# A nanobody for the helices of FliS

How does a binder cover greasy side chains without burying their polar neighbours unpaired? That is the problem on FliS, a flagellar secretion chaperone from Desulfobulbaceae, whose helical site mixes leucines, methionine and aromatic rings with aspartate, threonine and glutamine.

Target sequence: MNGYTNNYLANQVNTASPEQLMLMLYDGAVRFAALAIKAIEENDPEKRATYINKTYAILSEFSATLDYDQDAQLAENLDALYSYMQQQLMNASLKNDPEPVKEVKTMLSDLRQTWAQAIEQNKQEQQPVQEVNGTTRGKHEHHPLAVAM

Starting nanobody: QVQLVESGGGPVEAGGSLRLSCAASGRTFLIPNMAWFRQAPGKEREFLSVLIVLVNSTSIADSVKGRFTMSRDPAKITVYLQMNGLKPEDTAVYYCAAGLWGTGGDPYDPSGYTDWGQGTQVTVSS

This is the structural model for those sequences.
């Protein structure tokens, strides 16, 4: 293992913003889901268990970090979504079936894209910008990131 | 997986207003976005507005910007389309649509949506 590369990655994590850390966790979850799919297709039960468990653990972290005080309904909705994905991971393990993991992987990719767009939109709103539609949207546009982080 | 029920359509005089509602039920935690489309006779479905549920962000088509506004009930997955300054050319069937997580697709195109309401007729008389 290259010591220079390891030091660079460790330093990047230590200085990453909360938003960047969240996206890195999504990237890890997508990667672990892909490895779980490969393990199932190769009939490797030890790797299947390893990568399903790693994906599952990241979803548990997402559930544990939900801030119900910010928006209880959104937090409940996100918890239901994370729990559904965890159930699909267990179904895949029980049935040795890659399709539920493929669904989870696609859902994680879609969620990552949604959060990445929200992060980018939040940066634009920290600068002077014209209102898009004349409604009072500012209070709510930062709220979902605070719930999920 | 989810059921969508529109309401609030009907006849209205030009210059008038209507508020359409779309209530979602079922496994609503699977809905990343909800949208309004309309279809005039002999035309393709036209995008009007979309709500990205997770981040509570809305977009509205340029053709109706300033007259139509999309909003949601904070307590549930119900979306509204407030239509002001209605014109005879707004006469159409108005559809609510919902996507599902994991299916992808373009939120501005009908192919990005898996579930549709029955439609509600809006008729604007001159």
């Amino acid at each position: 293992m290259n010591g220079y590369t390891n030091n660079y990655l460790a330093n990047q994590v230590n200085t990453a913003s909360p938003e960047q850390l969240m996206l890195m966790l999504y990237d890890g979850a997508v990667r672990f889901a892909a490895l779980a799919i490969k393990a199932i297709e190769e009939n490797d039960p030890e790797k299947r268990a390893t990568y399903i468990n790693k994906t599952y653990a990241i979803l548990s972290e997402f559930s544990a970090t939900l801030d119900y005080d910010q928006d209880a309904q959104l937090a409940e909705n996100l918890d239901a979504l994370y729990s559904y994905m965890q159930q699909q991971l267990m179904n895949a393990s029980l049935k040795n079936d890659p399709e539920p993991v493929k669904e989870v992987k696609t859902m994680l990719s879609d969620l990552r894209q949604t959060w990445a767009q929200a992060i980018e939109q939040n940066k634009q709103e920290q600068q002077p910008v014209q209102e898009v539609n004349g409604t009072t949207r500012g209070k709510h546009e930062h709220h979902p990131l605070a719930v999920a982080m | 997986q989810v059921q969508l029920v529109e309401s609030g359509g009907g006849p209205v005089e030009a210059g008038g207003s209507l508020r359409l509602s779309c209530a979602a039920s079922g496994r609503t935690f699977l809905i990343p976005n909800m949208a309004w489309f309309r279809q005039a006779p002999g035309k393709e479905r036209e995008f009007l507005s979309v709500l990205i549920v997770l981040v509570n962000s809305t977009s509205i088509a340029d053709s109706v910007k300033g007259r139509f506004t999309m909003s949601r009930d904070p307590a549930k997955i119900t979306v509204y389309l407030q239509m002001n300054g209605l014109k005879p050319e707004d006469t159409a069937v108005y559809y609510c649509a919902a996507g599902l997580w994991g299916t992808g697709g373009d939120p501005y195109d009908p192919s990005g949506y898996t579930d549709w309401g029955q439609g509600t007729q809006v008729t604007v008389s001159s």

Residues are numbered sequentially along each chain, without an antibody numbering scheme. All structures, and all verdicts on whether binding rises, falls or holds, come from computation rather than measurement.

Initially, the binder's CDR1 loop gathers Arg27, Phe29 and Leu30 around target Tyr84. Leu54 and Val55 of CDR2 meet target Trp115, while Trp101 of CDR3 lies against target Leu81, Met107, Asp110 and Leu111. Each variant is built on and compared with the working design, the best so far. Mutations always refer to the binder.

## Variant 1

Problem: What does Phe29Asn/Leu54Met, in CDR1 and CDR2, do to the starting design?

Solution: Computed binding goes down sharply, and no reliable pose emerges. Phe29 had covered target Ala80, Leu81 and Tyr84, and Leu54 had nestled against target Leu78, Thr114 and Trp115. Small, polar asparagine is a poor substitute for a ring, and methionine is floppier than leucine, so either could be responsible.

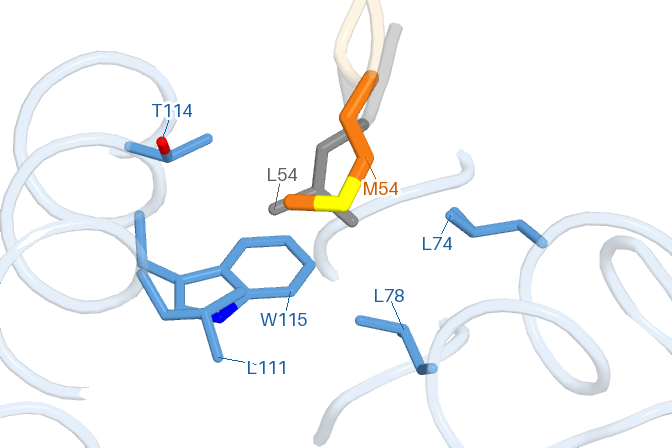
Leu54Met near target Leu78, Thr114 and Trp115, with the old side chain gray, the new one orange and target residues blue. These views use one predicted model apiece and draw its polar contacts as dashes; the text counts only contacts that most of the models share.

## Variant 2

Problem: How does Val55Ile, one extra carbon in CDR2, fare?

Solution: It is expected to enhance affinity and enters the working design. Valine touched target Trp115, Ala118 and Pro144, whereas isoleucine lies against Thr114, Gln117 and Ala118. The longer side chain probably fits this stretch of helix more snugly while staying nonpolar.

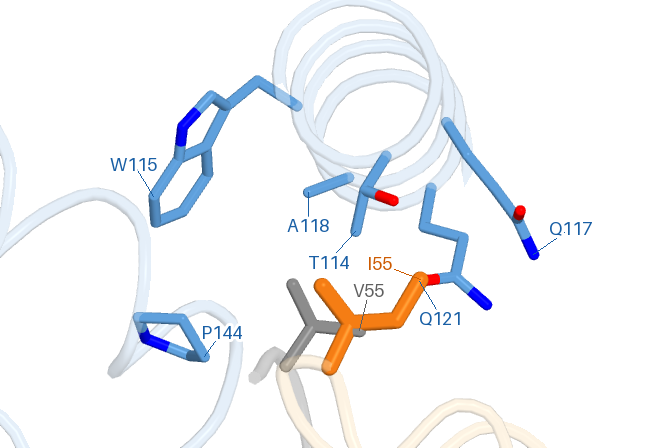
Val55Ile among target Thr114, Trp115, Gln117, Ala118 and Pro144.

## Variant 3

Problem: What follows from placing a negative charge in CDR1 with Asn33Asp?

Solution: The mutation is predicted to be strongly deleterious, leaving the pose uncertain. Asn33 has no lasting contact with FliS, so the cause may be indirect, perhaps a charge that unsettles the binder's own loops.

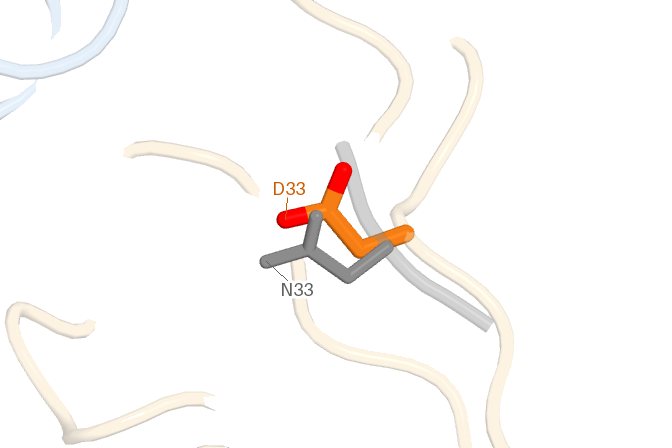
Asn33Asp laid onto the earlier design's pose, with no target residue close enough to draw.

## Variant 4

Problem: What is the effect of Ile52Thr/Tyr108Thr, in CDR2 and CDR3?

Solution: The modelled interface improves, and both mutations are kept. Ile52 grazed target Thr114 and Gln117, while Thr52 grazes only Thr114. Neither residue at binder position 108 engages FliS. A smaller, more polar side chain may suit the edge of the interface, but this pair cannot assign the credit.

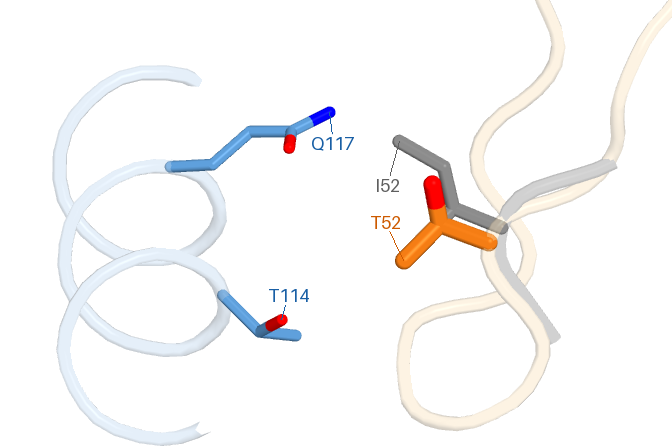
Ile52Thr beside target Thr114 and Gln117.

## Variant 5

Problem: How does the design respond to Ser57Lys/Trp101Gly, in CDR2 and CDR3?

Solution: It is far inferior by the score, with no dependable pose. Ser57 had hydrogen-bonded to target Gln117, and Trp101 had spanned target Leu81, Met107, Asp110 and Leu111. Stripping away the large indole ring is the likelier cause, although the lysine may contribute.

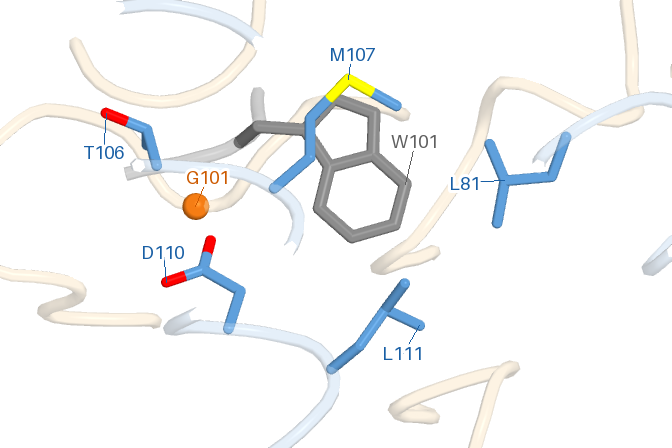
Trp101Gly laid onto the earlier design's pose, near target Leu81, Met107, Asp110 and Leu111.

## Variant 6

Problem: What happens with Ser57Ile/Gly112Ala, in CDR2 and CDR3?

Solution: Computed binding goes up, and both join the working design. Binder residue 57 trades its hydrogen bond to target Gln117 for packing against Gln117 and Gln121. Glutamine has a polar tip, but its methylene groups can support a nonpolar partner. Binder residue 112 stays off the target, though alanine could help by stiffening the loop.

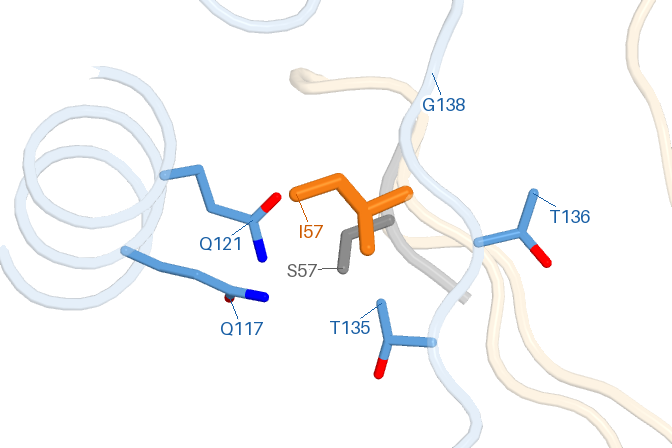
Ser57Ile beside target Gln117 and Gln121.

## Variant 7

Problem: What do the opposite charges of Asn33Asp/Gly99Lys, in CDR1 and CDR3, produce?

Solution: The pair is expected to reduce affinity greatly. Neither position holds a contact with FliS before or after, so contacts offer no explanation. The result echoes that of Asn33Asp alone and says little about the lysine.

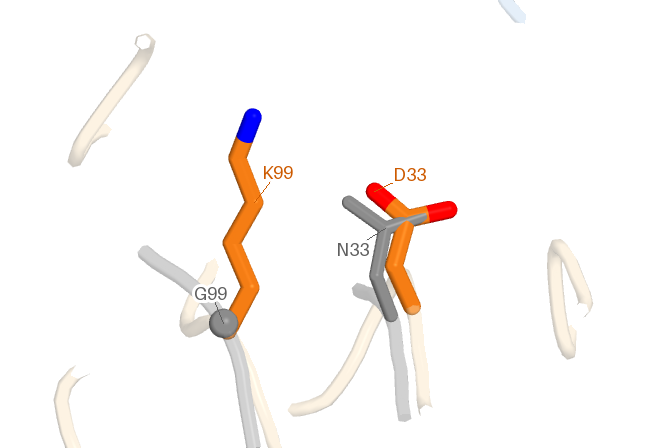
Asn33Asp/Gly99Lys, with no target residue near enough to show.

## Variant 8

Problem: How does Asn33Asp/Thr114Asp, with two new acids in CDR1 and CDR3, perform?

Solution: The modelled interface deteriorates severely, and the binder cannot be placed reliably. Neither Asn33 nor the binder's own Thr114 had a persistent partner on FliS. Asp33, common to variants 3, 7 and 8, is the main suspect.

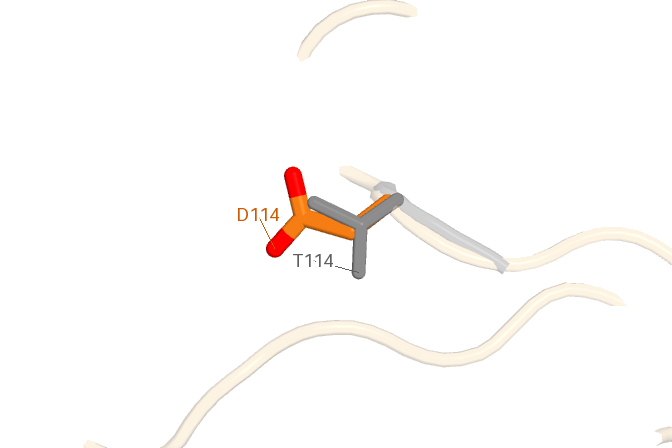
Binder Thr114Asp laid onto the earlier design's pose, with no target residue in drawing range.

## Variant 9

Problem: What does restoring the original CDR2 residue with Thr52Ile do?

Solution: Computed binding goes down steeply. Ile52 again brushes target Gln117 as well as Thr114, but binder Ile57 loses its packing against Gln117, and framework Ala75 loses its backbone hydrogen bond to target Gln73. The bulkier residue may nudge the binder out of position. This single mutation supports a role for Thr52 in variant 4.

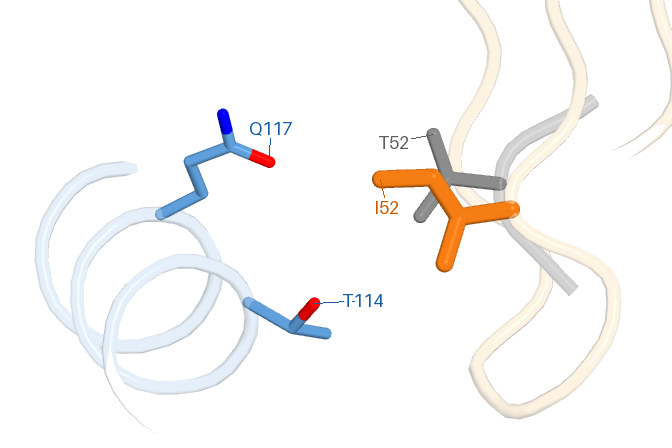
Thr52Ile next to target Thr114 and Gln117.

## Variant 10

Problem: What comes of Gly99Lys/Ser111Asp, both in CDR3?

Solution: The pair is predicted to be deleterious. Both positions stay clear of FliS, old and new residues alike, so the contacts do not account for the decline or tell the two mutations apart.

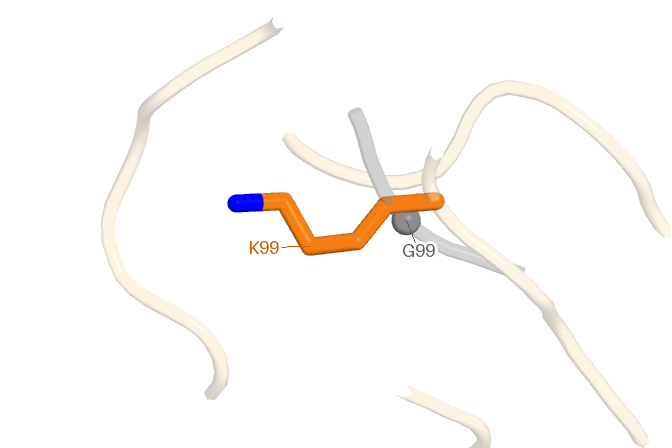
Gly99Lys, with no target residue close enough to appear.

## Variant 11

Problem: How does CDR2 fare with the hydroxyl groups of Ile55Thr/Ile57Ser?

Solution: The variant is inferior by the score. In the working design, Ile55 rests against target Thr114, Gln117, Ala118 and Pro144, and Ile57 against Gln117 and Gln121. Thr55 only skims Thr114, Ala118 and Pro144, and Ser57 only skims Gln121. Reduced nonpolar coverage is a plausible cause, consistent with variants 2 and 6.

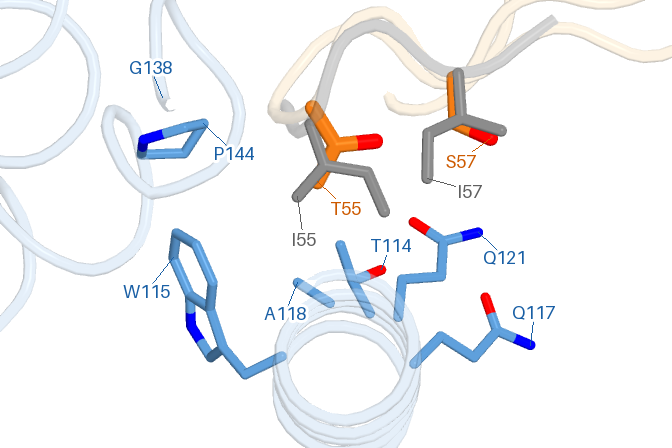
Ile55Thr/Ile57Ser facing target Thr114, Gln117, Ala118, Gln121 and Pro144.

## Variant 12

Problem: What is the outcome of Phe29Ser/Ser59Gln, in CDR1 and CDR2?

Solution: A large reduction in affinity is expected, and the pose becomes doubtful. Ser59 had no regular partner on FliS, whereas Phe29 covered target Ala80, Leu81 and Tyr84. Together with variant 1, this suggests that the patch needs a large nonpolar residue, though neither variant changes Phe29 alone.

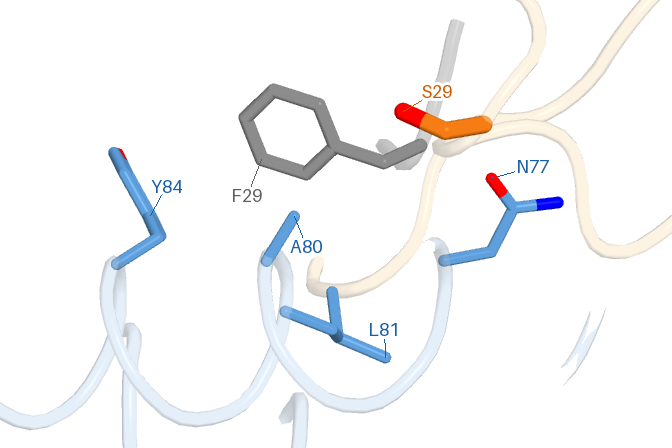
Phe29Ser near target Asn77, Ala80, Leu81 and Tyr84.

## Variant 13

Problem: What does Asn56Pro/Ile57Ser do at adjacent CDR2 positions?

Solution: The modelled interface deteriorates greatly, with no trustworthy pose. Serine removes the side chain that lay against target Gln117 and Gln121. Asn56 made no sustained contact, but proline restricts the backbone and may distort the loop, which could explain a larger drop than in variant 11.

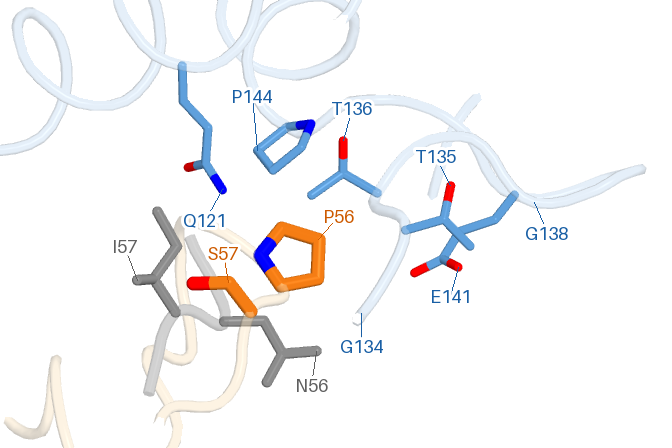
Asn56Pro/Ile57Ser near target Gln121, Thr135, Thr136 and Pro144.

## Variant 14

Problem: How does CDR1 respond to Arg27Pro/Leu30Phe?

Solution: The pair is predicted to be highly deleterious. Leu30 had leaned against target Tyr84, which Arg27 touched lightly. Neither replacement keeps hold of FliS, and the backbone hydrogen bond from binder Ala75 to target Gln73 also disappears. Either the rigid proline or the broader ring may spoil the loop's fit.

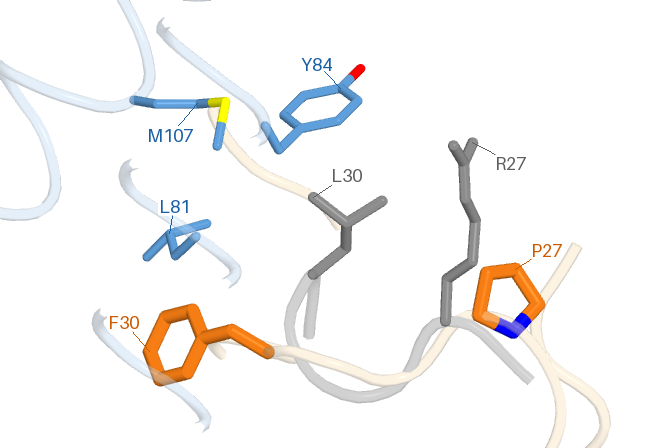
Arg27Pro/Leu30Phe near target Leu81, Tyr84 and Met107.

## Variant 15

Problem: What results from Pro32Ser/Gly99Lys, in CDR1 and CDR3?

Solution: Computed binding goes up greatly, and both mutations are adopted. Neither position contacts FliS before or after, yet binder Arg27 now settles against target Tyr84, Trp101 also reaches target Thr114, and Gly102 gains a backbone hydrogen bond to target Thr106. The loops probably seat differently. Lys99 also appeared in two inferior variants, so its value may depend on its partner, and neither mutation is tested alone.

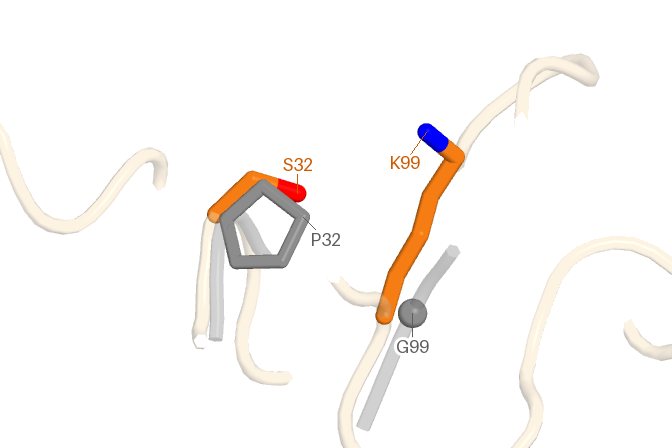
Pro32Ser/Gly99Lys, with no target residue close enough to be drawn.

## What FliS asks of a binder

Variant 15 is the best design overall and is far superior to the start by the score, with a confidently predicted interface. It carries Pro32Ser/Ile52Thr/Val55Ile/Ser57Ile/Gly99Lys/Tyr108Thr/Gly112Ala.

Final nanobody: QVQLVESGGGPVEAGGSLRLSCAASGRTFLISNMAWFRQAPGKEREFLSVLTVLINITSIADSVKGRFTMSRDPAKITVYLQMNGLKPEDTAVYYCAAKLWGTGGDPTDPSAYTDWGQGTQVTVSS

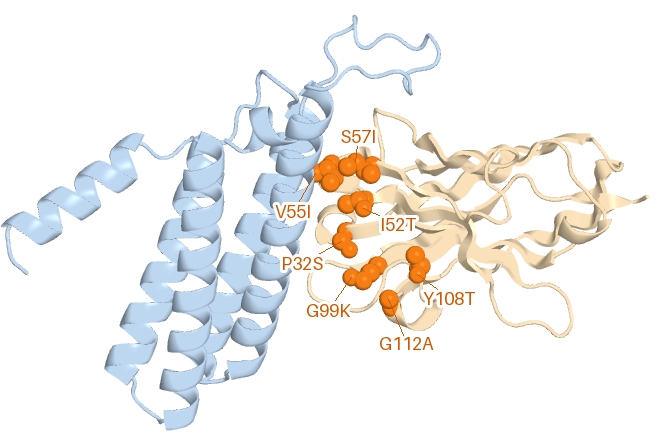
The final complex, with the target pale blue, the binder pale orange and side chains that differ from the start as orange spheres.

The predictions favor keeping large aromatics over the nonpolar patches: binder Phe29 on target Ala80, Leu81 and Tyr84, and binder Trp101 on target Leu81, Met107 and Leu111. Binder Arg27 and Leu30 complete the cover of Tyr84, and binder Leu54 meets target Leu78 and Trp115. Backbone hydrogen bonds link binder Gly102 to target Thr106 and Asp110, and binder Ala75 to target Gln73.

In CDR2, the predictions favor isoleucines at 55 and 57 along the target helix from Thr114 to Gln121, with the smaller threonine at 52. Away from the target, they favor binder Ser32 with Lys99. They disfavor aspartate at binder position 33 and isoleucine at 52. On the evidence of paired mutations only, they also disfavor small or polar replacements at 29, 55, 57 and 101, and proline at 27 or 56.